# Side-chain chemistry at a nanobody interface with FliT

A helical surface that mixes exposed aromatic rings with charges of both signs poses a chemical problem: a binder must cover the rings without stranding the neighbouring charges away from water. The flagellar protein FliT of Insolitispirillum peregrinum presents such a site, and the binder here is a 125-residue nanobody. All structures and effects on binding are plausible estimates from computation, and none has been measured.

Target sequence: MITIEDLSKEELAMLVRKLLACDESIARLITEWDLLDVRAAVLRGRMDRAWLACSRASELVEALSRKPNVNPQTWKRAMNKEERLFAEWQRLREQRDTVVDALNAAFDRMVGGDDVRH

Starting nanobody: QVQLQESGGGLVQAGGSLRLSCAASGHTLSIDAMGWFRQAPGKEREFVGAIHLYGGSTSYADSVKDRFTISRDNAKNTVYLEMNNLKPEDTAVYYCAADRGPTRRNYLPEDGDYWGQGTQVTVSS

This is the structural model for those sequences.
């Protein structure tokens, strides 16, 4: 018995395309807000993992900084790894900020565009 | 804009426990860390601890390590400070803080973006 959880990423993408092609009413219900929300959720998972990796690298650098006789190459490799992981975190944060700005703008248009005093 | 609301402060005897809550509302998706500072009368405000909202890693001041625990409930946008084995020197106004751009080593800067009003914790002898 095959379930959705058994499908690969490629198979899931094909399934979505087939559903959208077969039913225009489903396609019309999917808004830009929904797509942005999915993008934000995927980014959330990537950001969780990226920060944990960066945090672990920072802990190693901190631990090495307290030792008096650290091999300089060991120190340099740890520092370089932390810099790369923090840069990756910053890159993902910028992507998240772009998505959040778009979501907030879409929400503000929905509330403010009707010009309804509630 | 982000609004922070603390609760749970009060009077407790030394050796006791207290749990503070900080609920975040507003545009919370753009903050990266939440946590706690405290300020005793006549002293500078000091960092207590923080939790990173992505991945959940925590950082604590040495003076409270092993006694205080920070956790969060993602569904409620709420961060908790569980304080155990309280001492009279823990007496202070406790402030919740949140920030959009923590550094890799300082989850919450002292001049960060968002602050709560503070809640009084008093530990009696």
């Amino acid at each position: 018995m095959i379930t959705i959880e058994d499908l690969s990423k490629e198979e899931l993408a094909m399934l979505v395309r087939k559903l959208l092609a077969c039913d225009e009413s489903i396609a019309r219900l999917i808004t830009e807000w929904d797509l942005l929300d999915v993008r934000a959720a995927v980014l959330r998972g990537r950001m969780d993992r990226a920060w944990l990796a960066c945090s672990r690298a920072s802990e190693l650098v901190e631990a090495l900084s307290r030792k008096p006789n650290v091999n300089p190459q060991t120190w340099k490799r740890a520092m370089n790894k932390e810099e790369r992981l923090f840069a990756e975190w910053q890159r993902l944060r910028e992507q998240r900020d772009t998505v959040v700005d778009a979501l907030n703008a879409a929400f503000d248009r929905m509330v403010g565009g009707d010009d309804v005093r509630h | 804009q982000v609004q922070l609301q603390e609760s749970g402060g009060g009077l407790v005897q030394a050796g006791g426990s207290l749990r503070l809550s900080c609920a975040a509302s507003g545009h919370t998706l753009s903050i990266d860390a939440m946590g706690w500072f405290r300020q005793a009368p006549g002293k500078e405000r000091e960092f207590v601890g923080a939790i990173h909202l992505y991945g959940g890693s925590t950082s604590y001041a040495d003076s409270v390590k092993d006694r205080f625990t920070i956790s969060r409930d993602n569904a409620k946008n709420t961060v908790y400070l569980e304080m155990n084995n309280l001492k009279p020197e823990d007496t202070a106004v406790y402030y919740c803080a949140a920030d959009r751009g923590p550094t890799r080593r300082n989850y919450l800067p002292e001049d960060g973006d968002y602050w709560g009003q503070g809640t009084q914790v008093t530990v009696s002898s």

Numbering runs sequentially along each chain and follows no antibody scheme. The FliT site includes aromatic W51, F86 and W89, basic R44, R93 and R96, and acidic D48, E82, D97 and D101. Every change is made in the binder, and each design is compared with its parent, the best design up to that point.

## CDR2 and CDR3 around the target's tryptophans and R93

The predicted affinity of H52M + G101E is a decline from the parent. In the parent, H52 of CDR2 rests against FliT W51 and W89, while G101 of CDR3 only grazes R93. The variant has no reliable modelled pose. Methionine gives up a flat ring, and glutamate may bring negative charge close to FliT D97, but either change could be responsible.

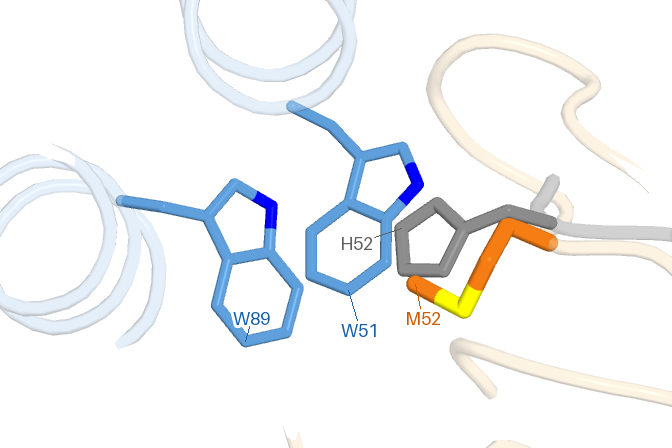
H52M beside FliT W51 and W89, with the old side chain in gray, the new one in orange and target residues in blue. Dashes in these pictures mark polar contacts in a single prediction; some don't hold up in repeat predictions, and the text doesn't count them.

Applied to the parent, Y54K is predicted to disfavor binding strongly. Y54 in CDR2 lies against FliT R44, M47 and W89 and hydrogen-bonds to R96. No dependable placement emerges with lysine, which probably covers this surface poorly and puts a positive charge between arginines.

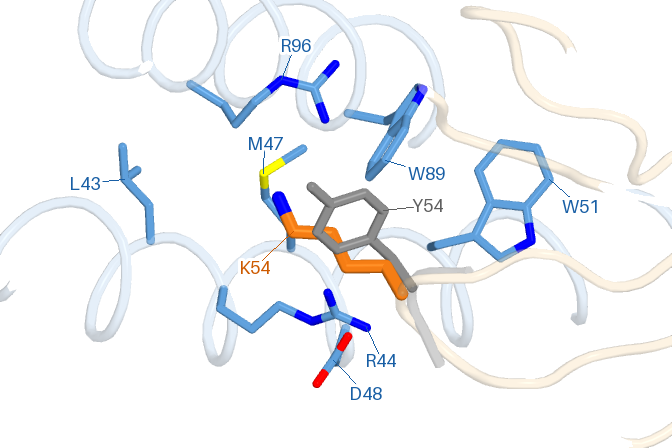
Y54K laid onto the parent's pose, among FliT R44, M47, D48, W89 and R96.

The binder bearing S57I falls far short of the parent in predicted binding. The hydroxyl of S57, in CDR2, hydrogen-bonds to FliT W51. Isoleucine is larger and has no polar group to offer, which may be why the complex can no longer be modelled with confidence.

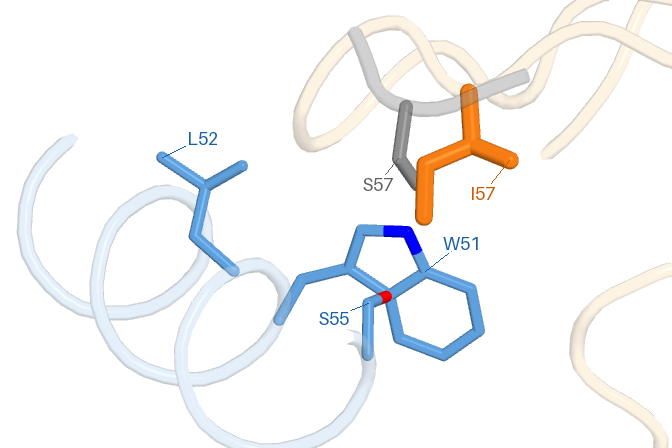
S57I near FliT W51, L52 and S55.

With G101Y, the binder is expected to bind more strongly. Where glycine scarcely reached FliT R93, tyrosine lies against it and hydrogen-bonds to D97. Elsewhere in CDR3, R104 gains contact with FliT C54, and Y107 forms a hydrogen bond to W51. Tyrosine plausibly suits this spot because its ring can cover an arginine while its hydroxyl meets a carboxylate. G101Y is carried forward.

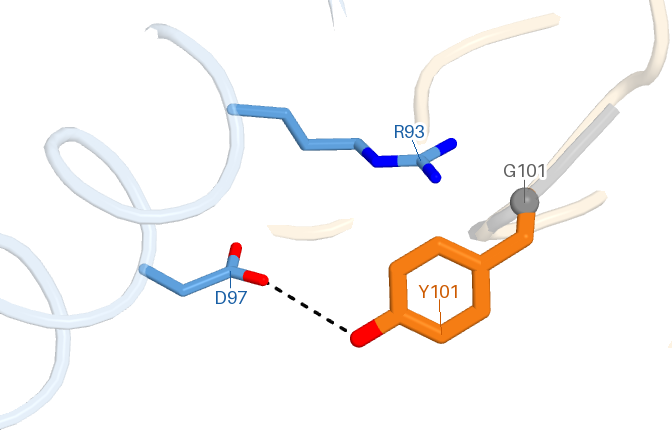
G101Y with FliT R93 and D97.

## The binder's contacts around W51

For S57T, the computed affinity improves on the parent. Threonine keeps the hydrogen bond to FliT W51 and adds a methyl group, although binder Y107 loses its own hydrogen bond to that tryptophan. The gain may come from a closer fit or a stiffer loop. Threonine and isoleucine are both branched at the beta carbon, so their difference points to the hydroxyl or to size. The parent now carries S57T + G101Y.

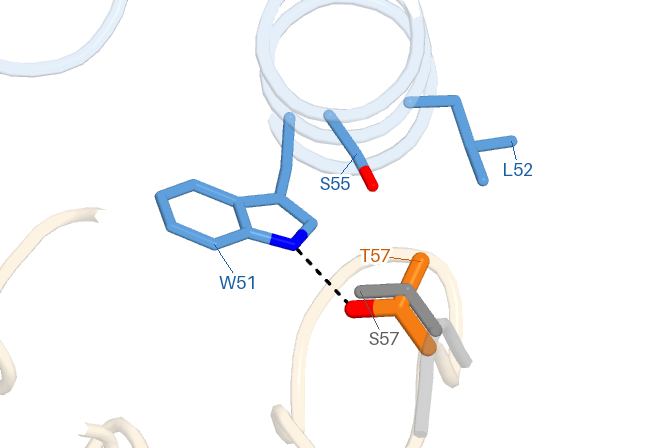
S57T beside FliT W51, L52 and S55.

Introducing Y107W disfavors binding in the prediction. Both the old and new rings sit against FliT W51, but binder Y54 loses a contact that it makes with D48 in the parent. The larger indole may shift the binder's seating enough to affect CDR2.

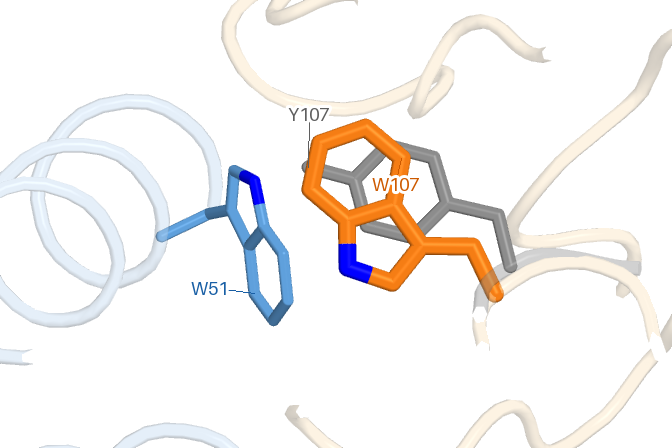
Y107W next to FliT W51.

The G55Y design is predicted to underperform the parent by a wide margin. G55 in CDR2 hydrogen-bonds to FliT D48 through its backbone, and the tyrosine variant yields no credible pose. Glycine allows close approach and backbone angles that other residues resist, and a bulky ring could interfere with either.

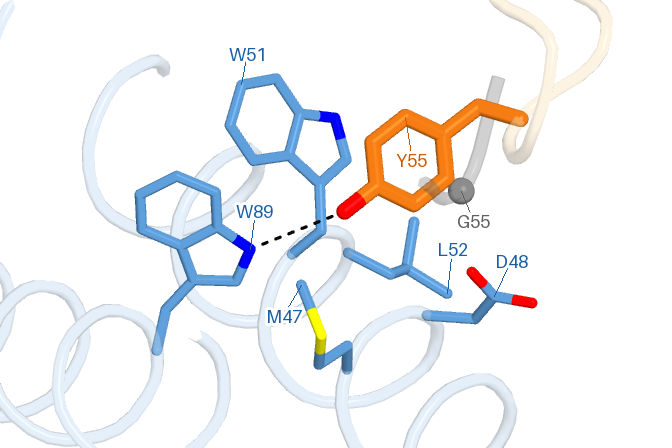
G55Y amid FliT M47, D48, W51, L52 and W89.

## The arginine patch and the neighbouring aromatic contacts

Given D32W + Y101R, the binder is expected to bind far less strongly. In the parent, D32 of CDR1 forms salt bridges with FliT R93 and R96, and Y101 covers R93 while bonding to D97. The variant's position on the target is unresolved. Together the changes remove a negative charge and add a positive one beside these arginines, a likely mismatch, though their separate costs are unknown.

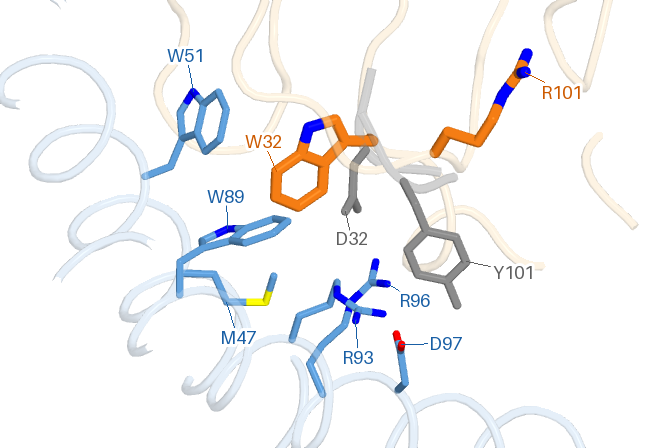
D32W + Y101R with FliT W89, R93, R96 and D97.

Predicted affinity for Y54Q + R105N shows a steep decline from the parent. Y54 spans FliT R44, M47, D48 and W89 and bonds to R96, while R105 in CDR3 forms a salt bridge with E82. Neutral amides supply neither the broad ring nor the charge, and no trustworthy complex results. Either loss could contribute.

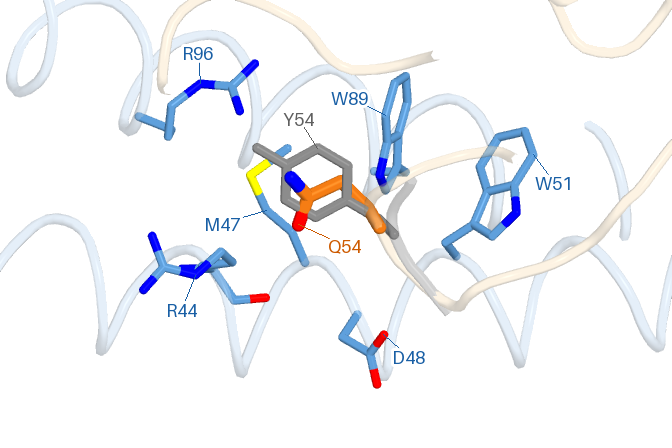
Y54Q among FliT R44, M47, D48, W89 and R96.

Placed in the parent, Y107F is computed to disfavor binding. Tyrosine sits against FliT W51, whereas phenylalanine makes only glancing contact, and binder Y54 again loses its contact with D48. Since both phenylalanine and tryptophan fall short, an aromatic ring alone seems insufficient. The hydroxyl may help position the ring, although the parent shows no steady hydrogen bond from it to the target.

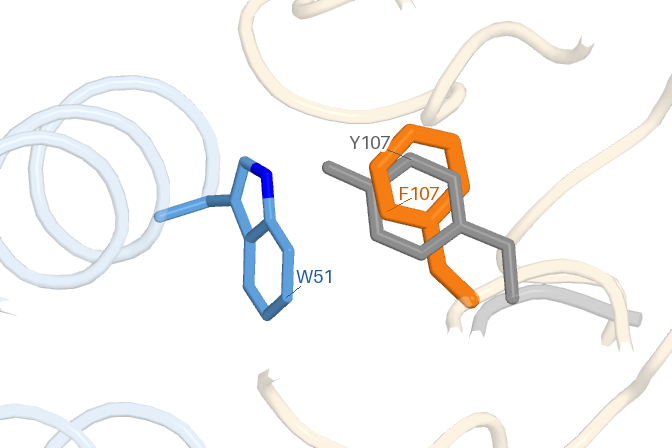
Y107F next to FliT W51.

The binder with Y54I underperforms the parent in the model. Isoleucine still meets FliT R44, M47 and D48, but loses the contact with W89 and the hydrogen bond to R96. The salt bridge from binder D32 to R93 and the hydrogen bond from binder Y101 to D97 also disappear. A shorter hydrophobic side chain apparently fills part of the space, while tyrosine's reach helps hold the neighbouring contacts together.

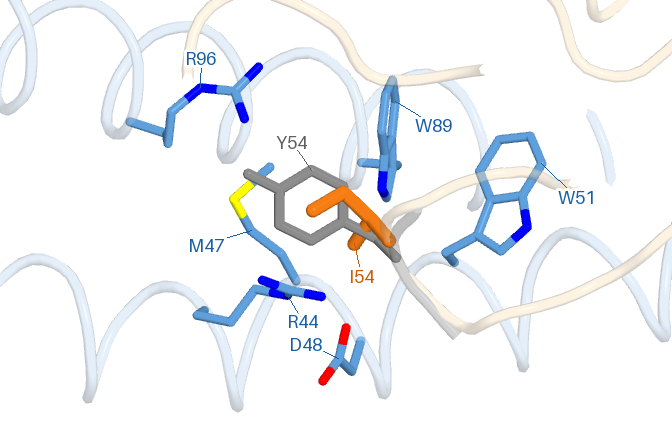
Y54I with FliT R44, M47, D48, W89 and R96.

If the parent is changed by D32Y, it is predicted to bind much less strongly. The carboxylate that pairs with FliT R93 and R96 gives way to a neutral ring, and the pose becomes uncertain. Tyrosine serves beside R93 at binder position 101, but position 32 seems to need negative charge, small size or both.

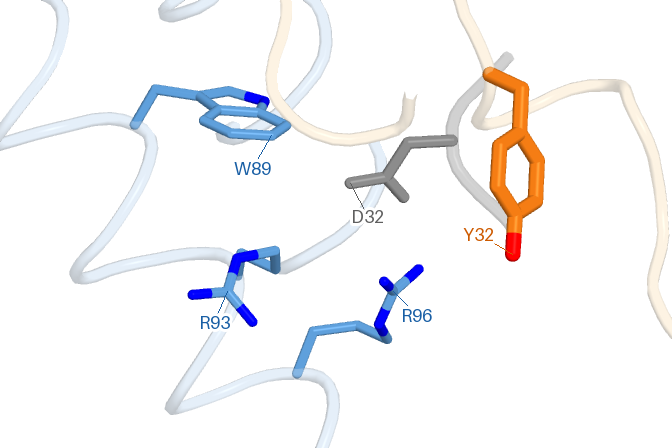
D32Y facing FliT W89, R93 and R96.

The affinity forecast for G55N + Y107E is a large decline from the parent. Asparagine adds a side chain where G55 bonds to FliT D48 through its backbone, and glutamate replaces the ring against W51 with a charge. No convincing pose is found. Other substitutions at each position have already fared poorly, so both remain suspects.

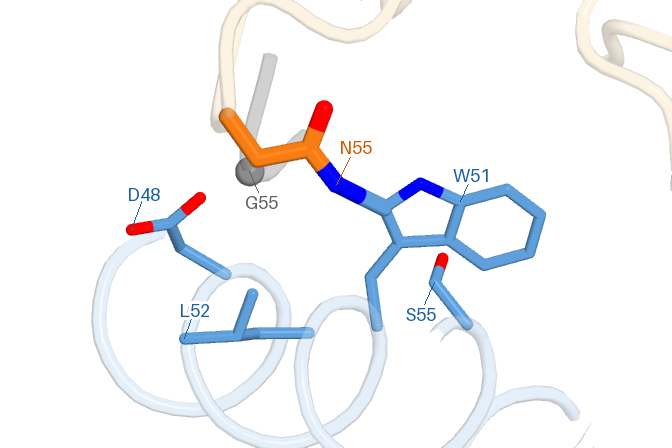
G55N near FliT D48, W51, L52 and S55.

## The acidic and nonpolar flanks

Applied together, S30R + R104I are predicted to favor binding. S30 in CDR1 only brushes FliT R96 and V100. Arginine instead lies along D97, hydrogen-bonds to its backbone and forms salt bridges with D97 and D101, while binder Y101 gives up its hydrogen bond to D97. In CDR3, R104 contacts FliT C54, E82 and F86, whereas isoleucine leaves E82 and nestles among W51, C54, S58 and F86.

Each change makes chemical sense, one matching an acidic patch and the other a largely nonpolar one, but neither is tested alone and the credit cannot be divided. Both join S57T + G101Y in the parent.

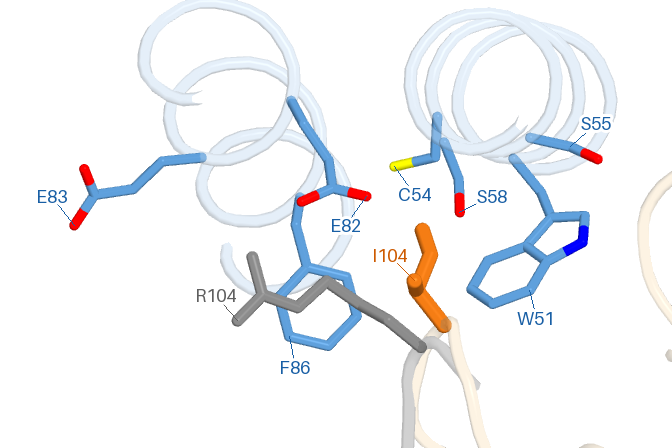
R104I among FliT W51, C54, S58, E82 and F86.

## CDR2 and its neighbours at the centre of the site

The design bearing Y54H + Y107S performs far below the parent in the prediction. Histidine retains FliT M47, D48 and W89, adds contact with W51 and hydrogen-bonds to D48, but loses R44 and R96. Serine has no lasting contact with the target, where Y107 lay against W51. Binder L53 and G55 lose their backbone hydrogen bonds to R44 and D48, and R30 loses its bond to the D97 backbone.

New contacts appear from binder H27 to FliT N104, from the R100 backbone to R93, and from P102 to W89. The binder seems to shift into a poorer arrangement despite them, and the effect cannot be assigned to one change.

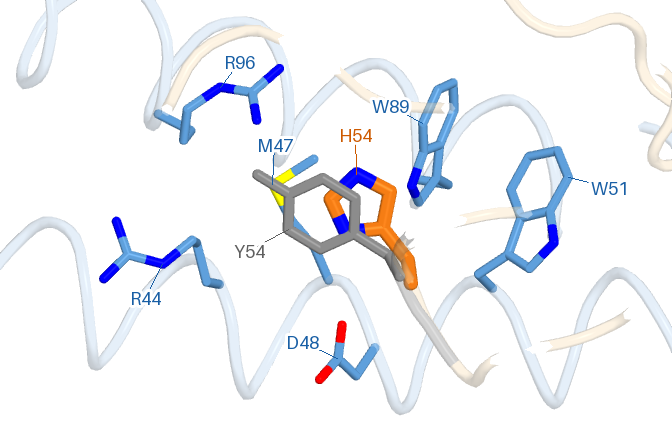
Y54H with FliT R44, M47, D48, W51, W89 and R96.

With H52L, the binder is expected to bind far more weakly. Histidine contacts FliT W51 and W89, and the leucine variant cannot be placed reliably. Hydrophobicity alone appears inadequate beside these tryptophans. A flat, polar ring may fit better, consistent with the earlier design containing H52M.

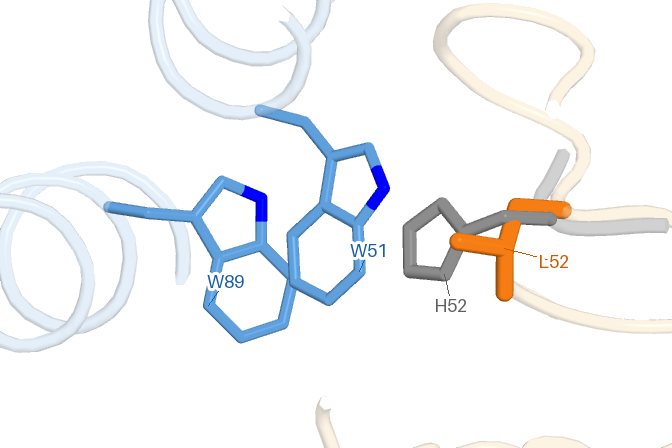
H52L beside FliT W51 and W89.

For T57M + R105E, modelled affinity declines sharply from the parent. T57 both touches and hydrogen-bonds to FliT W51, and R105 pairs with E82. Methionine removes the hydroxyl and adds length, while glutamate turns a charge attraction into a likely repulsion. The variant has no well-defined pose, and either change could account for that.

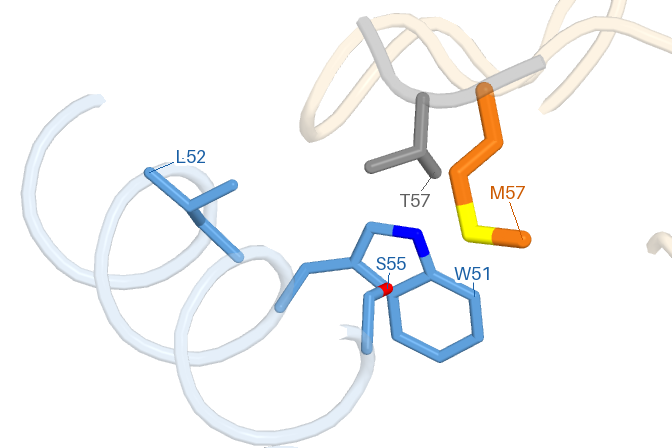
T57M near FliT W51, L52 and S55.

Applied alone to the parent, D32W strongly disfavors predicted binding. The aspartate's salt bridges to FliT R93 and R96 cannot form with tryptophan, and no secure pose remains. This change is therefore damaging without Y101R, at least in this parent. As with D32Y, lost charge and added bulk are both plausible causes.

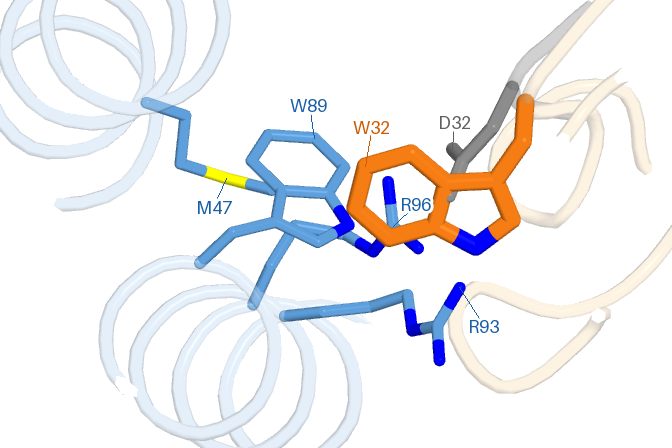
D32W laid onto the parent's pose, beside FliT M47, W89, R93 and R96.

## The interface as a whole

The best design carries S30R + S57T + G101Y + R104I. It is predicted to bind far better than the starting nanobody, with moderate confidence in the modelled interface.

Final nanobody: QVQLQESGGGLVQAGGSLRLSCAASGHTLRIDAMGWFRQAPGKEREFVGAIHLYGGTTSYADSVKDRFTISRDNAKNTVYLEMNNLKPEDTAVYYCAADRYPTIRNYLPEDGDYWGQGTQVTVSS

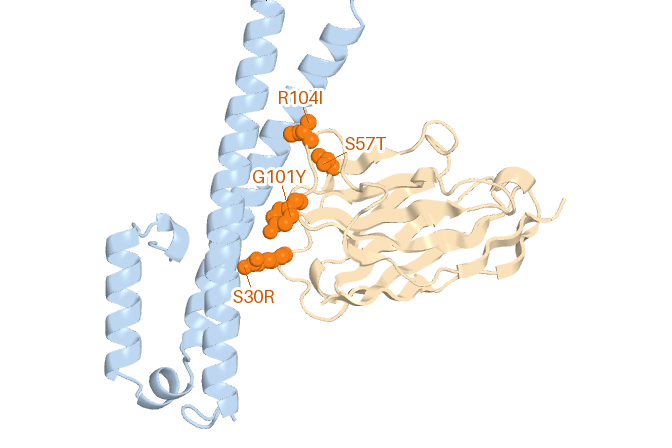
The final complex, with FliT in pale blue, the binder in pale orange and the side chains that differ from the start as orange spheres.

The predictions favor a centre built on closely fitted CDR2 residues. Binder H52 supplies a flat ring against FliT W51 and W89, and Y54 reaches across R44, M47, D48 and W89 to bond with R96. Glycine at position 55 leaves the backbone free to meet D48. Position 57 favors a small hydroxyl-bearing side chain against W51, with threonine ahead of serine. In CDR3, tyrosine is preferred at 107 against W51 and at 101 against R93.

Around this centre, the predictions favor matching the target's local chemistry, most clearly with aspartate at binder position 32 opposite R93 and R96. Arginine at 30 for FliT D97 and D101 and isoleucine at 104 for the patch around C54 and F86 are supported as a pair. Binder R105 complements E82, though its own contribution is never isolated.

The changes to avoid, on these predictions, are bulky neutral residues at 32, leucine at 52, added bulk at 55, larger nonpolar side chains at 57, and replacement of the tyrosines at 54 and 107, even by another aromatic residue in the case of 107.